Biochemist: The target is a winged helix-turn-helix transcriptional regulator from Nitrospirota.

Target sequence: MLLGRRGTMRRVSLTPQQCAKMLRLIGDNTRFRIVQTLLSREQCVGDLVRIVKTSQPHVSHHLRVLREAGLVQGIREGQRIWYRLAPAVQEHLTGTKGEALDFGCCKISFSRTALVAKS

Starting binder: NDDDFDYFAEKGADMIDKLHKKLSKEELIEKFKEMFEEFVKKNGLNLSDKEKAEFAKDWVEGYLEAMKQ

The predicted pose of the binder on its target:
């Protein structure tokens, strides 16, 4: 369908409603870890299964959710499918080593030294 | 081989996404098994019917479980 997708996420901040949807999307443990892995390089499904340490059908489902939401794209290269962050999402990468996504209304850090903050 | 499996798995996932509200789990497993049998033939794999059925059951059940989260 040619009209169904906004073609790009611009560097302009998302609305609070859009940020809520983004947080729900990435708030799943498996999807969080997939996105974290893709921040540094593209991966095939087999590599994601090994890195994220869950089953193939779980990874396949969550990749599909991420792709349909526009966060991830799959590129077929010969007999291999490579998954990466969609280019529009890459425009929101921030931090010294690209370890976070900043959408204005929310910023999601994928640092491995995550600390649980109590309010 | 892993790459060909990735493409097959994507097709299987698409089938489940489209049909899981129309078909029972058992019907989904049977359709997935049929798709897997085609993959097995195309790739010259030597798997028994029991092995193919077990794979399809495990894959579909795992996928449906993932959808619940």
């Amino acid at each position: 369908m040619l009209l169904g997708r906004r073609g790009t996420m611009r560097r302009v901040s998302l609305t609070p409603q859009q940020c809520a949807k983004m947080l729900r999307l990435i708030g799943d443990n498996t999807r969080f870890r997939i996105v974290q892995t893709l921040l540094s390089r593209e991966q095939c499904v087999g590599d994601l299964v090994r890195i994220v340490k869950t089953s193939q059908p779980h990874v396949s489902h969550h990749l599909r959710v991420l792709r349909e939401a526009g966060l991830v794209q799959g590129i077929r290269e010969g007999q291999r499918i490579w998954y990466r962050l969609a280019p529009a999402v890459q425009e929101h990468l921030t931090g010294t080593k690209g370890e976070a996504l900043d959408f204005g209304c929310c910023k999601i850090s994928f640092s491995r030294t995550a600390l649980v903050a109590k309010s | 081989n892993d790459d060909d499996f990735d493409y097959f798995a994507e097709k299987g996932a698409d089938m489940i996404d489209k049909l899981h509200k129309k078909l029972s789990k058992e019907e989904l497993i049977e359709k997935f098994k049929e798709m897997f049998e085609e993959f097995v033939k195309k790739n010259g794999l030597n798997l028994s019917d029991k092995e193919k059925a077990e794979f399809a059951k495990d894959w579909v059940e795992g996928y449906l479980e993932a959808m619940k989260q």

Structural biologist: Every structure and outcome here is a computed prediction, with no experiment to confirm it.

Biochemist: What happens with the binder swaps Tyr7→Leu and Ala9→Glu? Tyr7 rests against target Arg76, and Ala9 grazes target Gln56 and Ser60.

Structural biologist: Predicted affinity decreases sharply, and no reliable pose emerges. Losing a ring against arginine could be responsible, as could crowding by the longer glutamate.

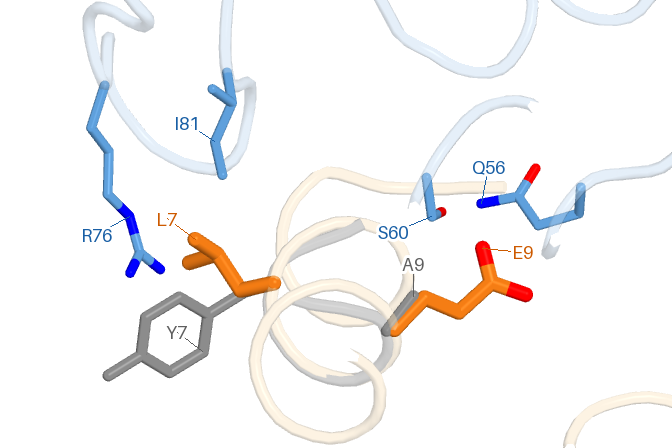
Tyr7→Leu and Ala9→Glu overlaid on the earlier pose near target Gln56, Ser60 and Arg76, with old side chains gray, new ones orange and target residues blue. Dashes in these pictures mark polar contacts in a single prediction; the text counts only contacts that most of the models share.

Biochemist: And Asp17→Glu with Trp59→Tyr? Asp17 forms a salt bridge with target Arg64, near target Glu68, while Trp59 covers target Pro57 and Ser60.

Structural biologist: This candidate ranks worse. Glu17 hydrogen-bonds to target His61 and still touches Arg64, but without the salt bridge. Tyr59 keeps only Pro57, perhaps because its ring is smaller. Either loss could matter.

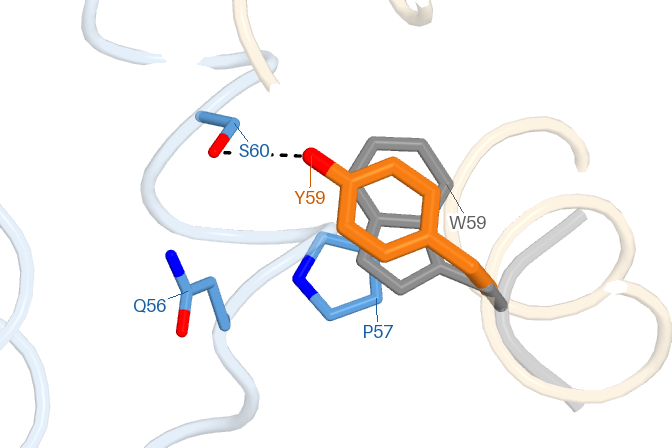
Trp59→Tyr beside target Gln56, Pro57 and Ser60.

Biochemist: Asp14 also pairs with target Arg64. What about Asp14→Ser with Trp59→Gly?

Structural biologist: It is predicted to bind far worse, and the binder cannot be placed with confidence. A charge and a broad ring disappear together, and glycine may also loosen the binder's third helix.

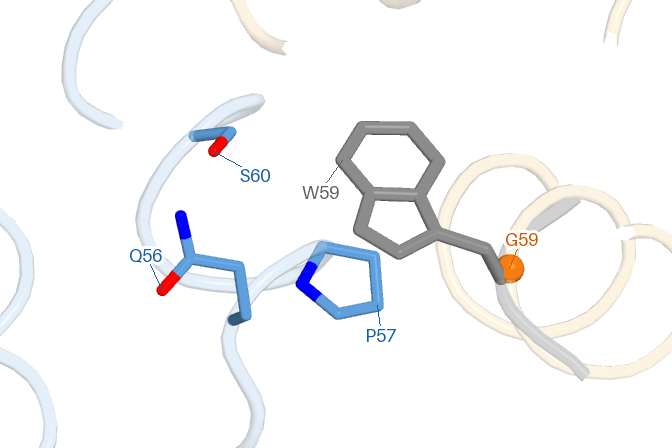
Trp59→Gly overlaid on the earlier pose, with target Gln56, Pro57 and Ser60.

Biochemist: Tyr63 lies against target Pro57, Ser60 and His61, and Gln69 brushes target Asp28. How do Tyr63→Met and Gln69→Glu fare?

Structural biologist: Far worse in the ranking, with no dependable pose. Methionine may fit that surface poorly, and Glu69 could be repelled by the target's aspartate.

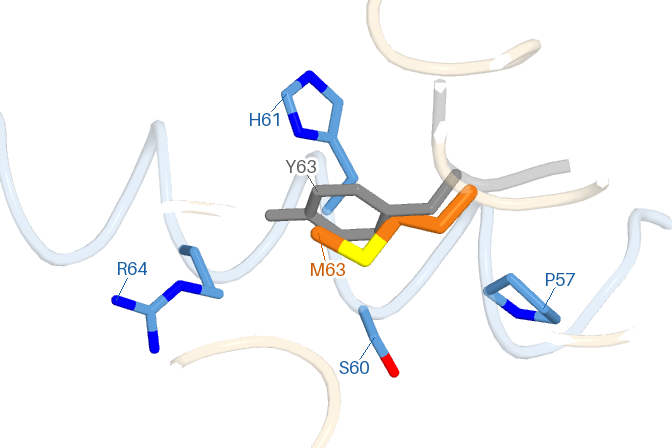
Tyr63→Met with target Pro57, Ser60, His61 and Arg64.

Biochemist: Next come Asp3→Phe and Met67→Leu. Asp3 touches target Gln79 and forms a salt bridge with target Arg80; Met67 leans on target His61.

Structural biologist: Predicted affinity increases greatly, and this becomes the template for further swaps. Phe3 finds no steady partner and Leu67 only skims His61, so their own contacts don't explain it. However, binder Asp4 now pairs with Arg80, while binder Asp6 packs there and makes a backbone hydrogen bond with Gln79. The binder's N-terminal stretch seems to settle better, although Asp14 and Asp17 lose packing on target Arg64.

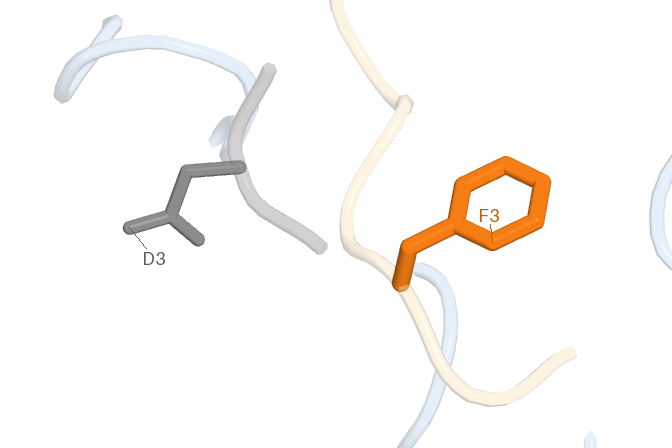
Asp3→Phe, with the old binder overlaid on the new pose and no target residue near enough to draw.

Biochemist: From there, what of Asp14→Gly and Tyr63→Phe? Asp14 still pairs with target Arg64, and Tyr63 keeps its three partners.

Structural biologist: The candidate ranks far worse and has no trustworthy pose. Phenylalanine preserves the ring, so suspicion falls on the missing hydroxyl, the missing charge or a glycine weakening the first helix.

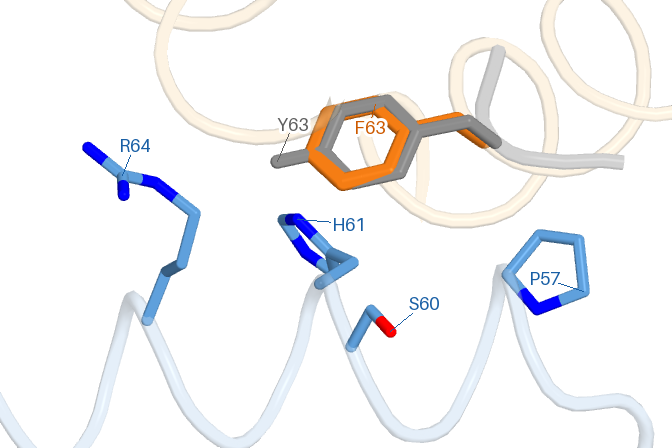
Tyr63→Phe among target Pro57, Ser60, His61 and Arg64.

Biochemist: Take Tyr7→His with Glu65→Asn. Tyr7 now contacts target Arg76 and Gln79, bonding backbone to backbone with the latter. Glu65 touches target His58.

Structural biologist: There is a large decrease in predicted affinity. His7 only grazes target Arg76 and Ile81, and Asn65 has no lasting contact. Binder Phe3 reaches Gln79, but Asp4 loses its salt bridge and Asp6 its backbone bond. Tyrosine may help hold that whole stretch in place.

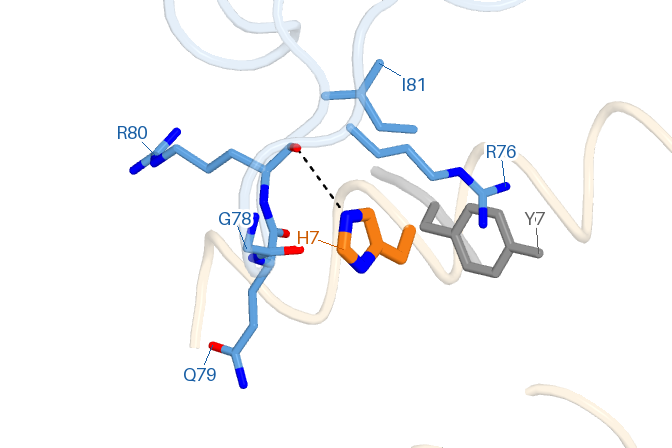
Tyr7→His near target Arg76, Gln79, Arg80 and Ile81.

Biochemist: What about Asp4→Ala and Phe36→Tyr? Asp4 touches target Gln79 and pairs with target Arg80; Phe36 has no regular target contact.

Structural biologist: It ranks about the same, so the template stays. Ala4 just brushes Gln79, Tyr36 stays off the interface, and binder Phe8 and Phe39 lose contacts with Gln79. The salt bridge appears dispensable.

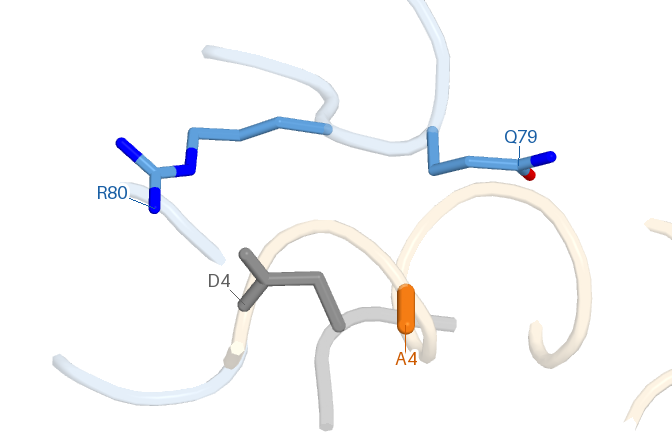
Asp4→Ala beside target Gln79 and Arg80.

Biochemist: And at two of those same positions, Asp4→Glu near target Arg80 with Tyr7→Ala near target Arg76?

Structural biologist: That is predicted to bind much worse. Glu4 makes no steady contact, Ala7 scarcely reaches target Ile81, and binder Asp6 loses its hold on target Val45, Gln79 and Arg80. Since position 4 tolerates alanine, the missing tyrosine is the likelier cause.

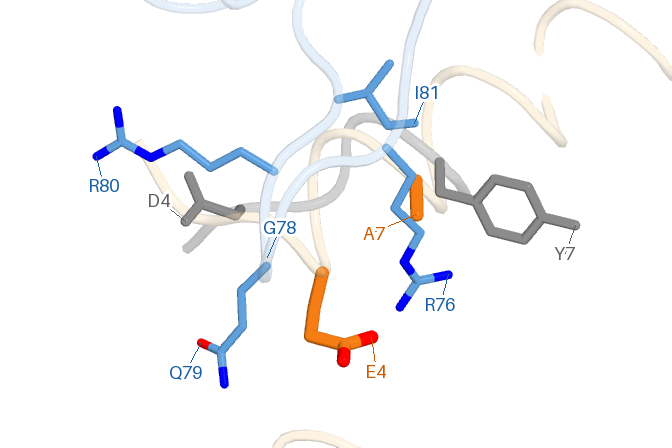
Tyr7→Ala and Asp4→Glu with target Arg76, Gln79, Arg80 and Ile81.

Biochemist: Phe5 sits on target Gln56, and Ala66 against target His58 and His61. What do Phe5→Pro and Ala66→Val do?

Structural biologist: Predicted affinity decreases steeply. Val66 keeps both histidines and binder Gly62 gains a backbone bond to His58, but Pro5 only skims target Gln56 and Gln79, and binder Phe8 loses its bond to Gln79. Proline may distort the loop, or branched valine may strain the helix.

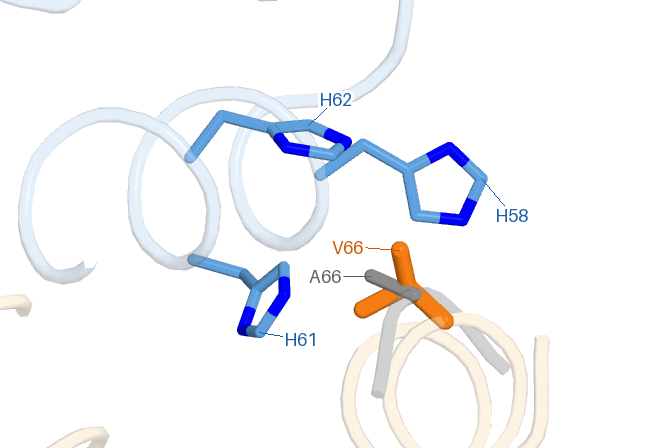
Ala66→Val against target His58, His61 and His62.

Biochemist: How about Glu65→Met and Leu67→Val? The old residues touch target His58 and, faintly, target His61.

Structural biologist: Predicted affinity is essentially unchanged. Met65 leaves His58, Val67 packs against His61, and binder Trp59 gains a hydrogen bond to target Gln56. This end of the helix seems accommodating.

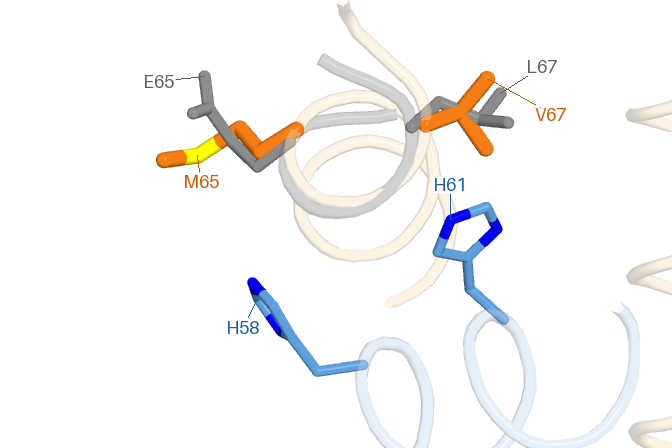
Leu67→Val and Glu65→Met with target His58 and His61.

Biochemist: Consider Asp6→Met with Phe39→Thr. Asp6 nestles among target Val45, Arg80 and Ile81, hydrogen-bonding to the backbones of Ile81 and target Gln79. Phe39 touches Gln79.

Structural biologist: It ranks far worse, with no convincing pose. Methionine cannot match aspartate's side-chain hydrogen bonding, and threonine removes bulk that may support the binder's fold.

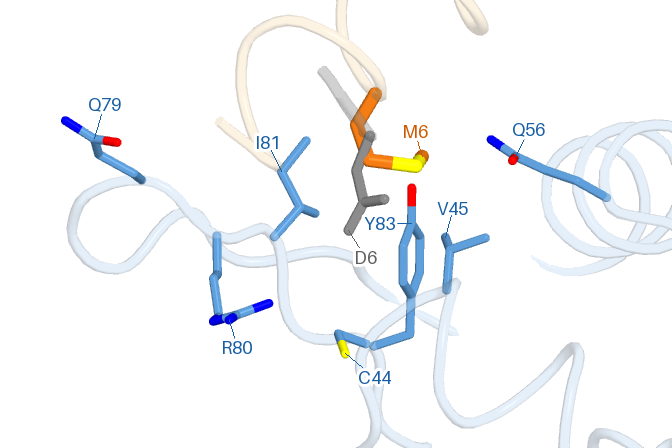
Asp6→Met near target Val45, Gln79, Arg80 and Ile81.

Biochemist: What if the same two residues change by Asp6→Asn and Phe39→Trp?

Structural biologist: Again the binder is predicted to bind far worse, and its placement is uncertain. Asparagine keeps the shape without the charge, which may weaken bonding to the target's backbone. Alternatively, tryptophan may be too big for position 39.

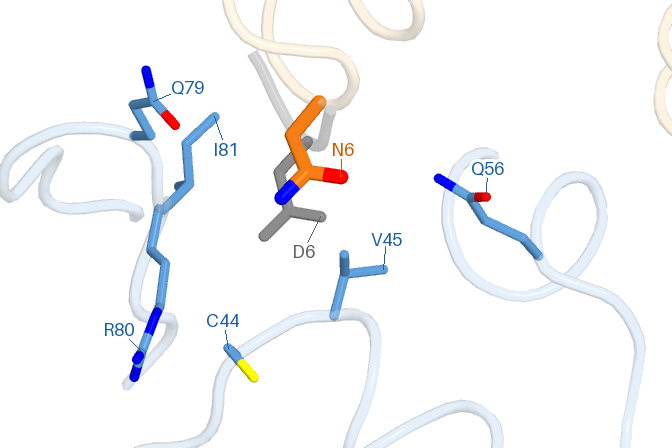
Asp6→Asn near target Val45, Gln79, Arg80 and Ile81.

Biochemist: Then Trp59→Val and Glu65→Leu, where the originals contact target Pro57 and Ser60, and target His58, respectively?

Structural biologist: Predicted affinity decreases heavily, leaving no credible pose. Position 65 accepts methionine, so I suspect valine is too small to replace the indole ring.

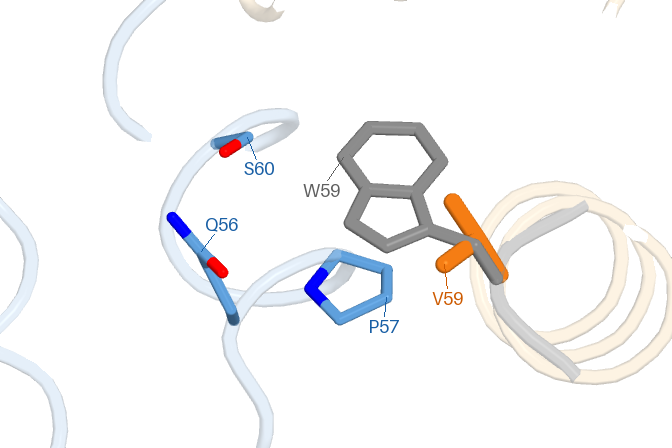
Trp59→Val overlaid on the earlier pose, with target Gln56, Pro57 and Ser60.

Biochemist: Asp6 and Tyr7 both bond to the backbone of target Gln79. What follows from Asp6→Arg with Tyr7→Val?

Structural biologist: A far worse ranking, and no settled pose. Arginine brings positive charge toward target Arg76 and Arg80 while the ring is lost, and either could dislodge this segment.

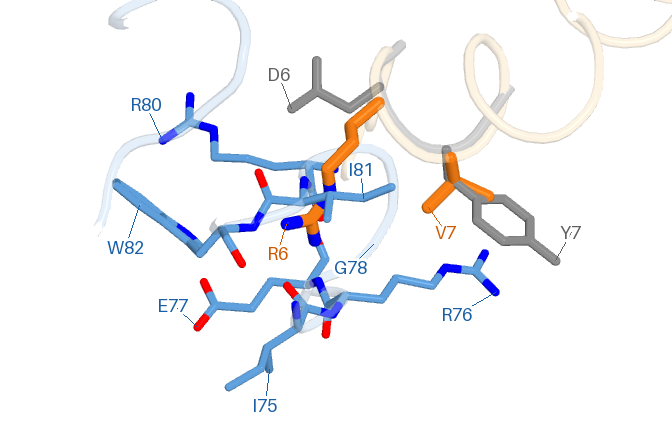
Asp6→Arg and Tyr7→Val overlaid on the earlier pose, near target Arg76, Arg80 and Ile81.

Biochemist: And Asp4→Tyr with Glu65→Trp, replacing the partners of target Arg80 and His58?

Structural biologist: It is predicted to bind about as well as the template. Tyr4 moves to target Gly46 and Val49, Trp65 lies on His58, and binder Gly62 bonds to that histidine. Binder Phe5 and Phe8 lose contacts, so gains and losses may cancel.

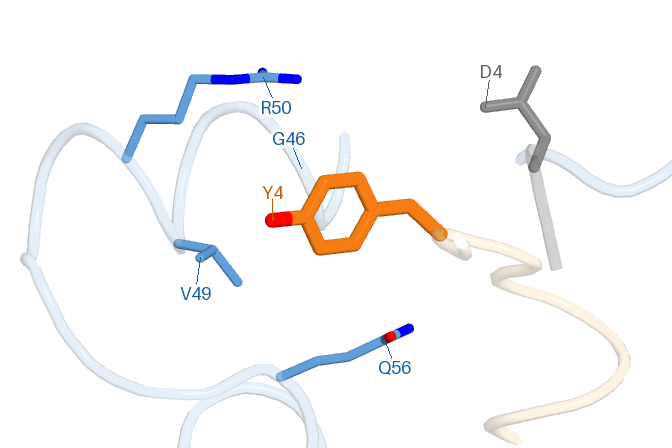
Asp4→Tyr near target Gly46, Val49, Arg50 and Gln56, with the old binder overlaid on the new pose.

Biochemist: Ala9 lightly touches target Gln56, as Leu67 does target His61. What about Ala9→Gly and Leu67→Met?

Structural biologist: Predicted affinity increases, making this the new template. The restored Met67 packs on His61, while Gly9 still only grazes Gln56. Binder Phe3 reaches target Gln79, Asp6 bonds to the backbone of target Val45, and Phe5 trades packing on Gln56 for a backbone hydrogen bond, though Phe8 loses its bond to Gln79. Glycine may let this stretch sit closer, but methionine could equally deserve credit.

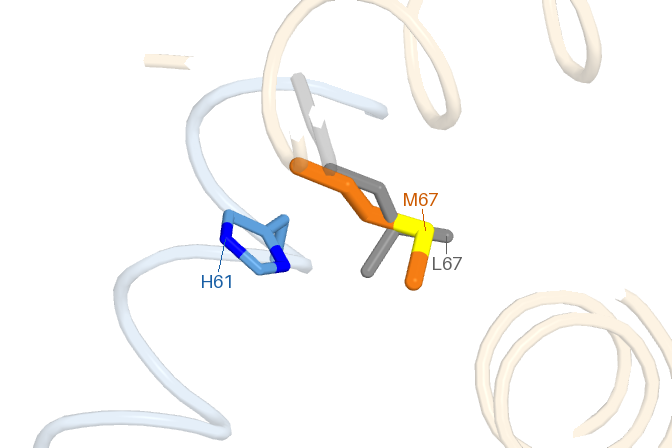
Leu67→Met beside target His61.

Biochemist: How do Leu19→Tyr and Gly62→Glu compare? Leu19 has no steady target contact, and Gly62 brushes target Pro57 and His58.

Structural biologist: The pair ranks worse. Tyr19 remains off the interface; Glu62 hydrogen-bonds to target Ser55 and packs on Pro57. Binder Phe3, Asp6 and Tyr7 gain contacts, but Asp4's salt bridge and Phe5's backbone bond go. The added bulk may shift the binder unfavorably.

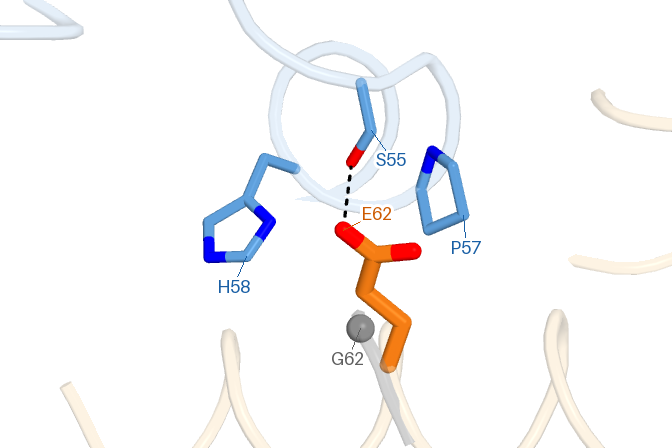
Gly62→Glu with target Ser55, Pro57 and His58.

Biochemist: What about Gly62→Glu with Asp6→Tyr, given Asp6's bonds to the backbones of target Val45, Gln79 and Ile81?

Structural biologist: Predicted affinity holds about level, and the template stands. Glu62 makes the same contacts as before. Tyr6 packs on target Val45, Gly46 and Gln56, its backbone bonding to Gln56, and binder Glu10 also reaches Val45 and Gln56. This alternative arrangement apparently offsets the lost bonds.

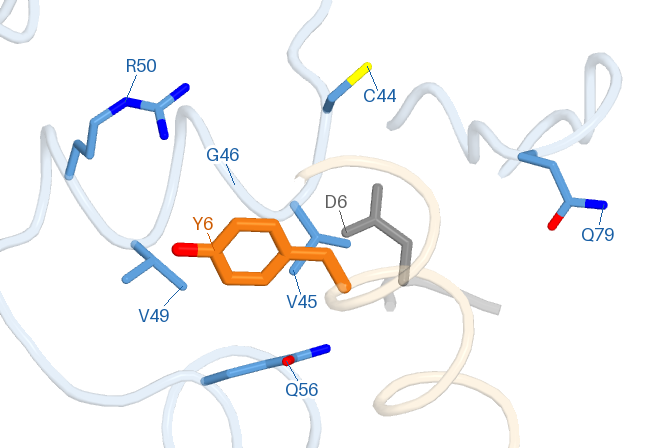
Asp6→Tyr near target Val45, Gly46, Gln56 and Gln79.

Biochemist: Which design is best overall?

Structural biologist: The template carrying Asp3→Phe and Ala9→Gly, with Met67 restored. It has a confidently modelled interface and is predicted to bind far better than the start.

Final binder: NDFDFDYFGEKGADMIDKLHKKLSKEELIEKFKEMFEEFVKKNGLNLSDKEKAEFAKDWVEGYLEAMKQ

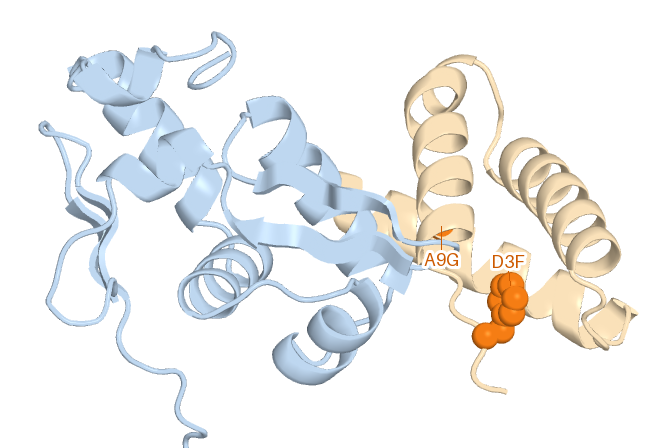
The final complex, with the target pale blue, the binder pale orange and side chains that differ from the start as orange spheres.

Biochemist: So what does this target want from a binder?

Structural biologist: The predictions favor three contact zones, though paired swaps leave individual contributions uncertain. First, binder Asp6 and Tyr7 grip the target's Arg76 to Ile81 segment through backbone bonds and ring packing. Second, acidic binder residues at 10, 14 and 17 meet target Arg64, with Glu10 also reaching target Arg67. Third, binder Trp59 and Tyr63 lay large rings across target Pro57 and its neighbors, while Ala66 and Met67 meet target His61.

The best design also has phenylalanine at binder position 3 and glycine at 9, while positions 4 and 65 accept varied side chains. The predictions argue against shrinking Tyr7, Trp59 or Tyr63, removing Asp14's charge, or combining Pro5 with Val66. They also discourage methionine, asparagine or arginine at binder position 6, where only tyrosine, alongside Glu62, keeps pace with aspartate.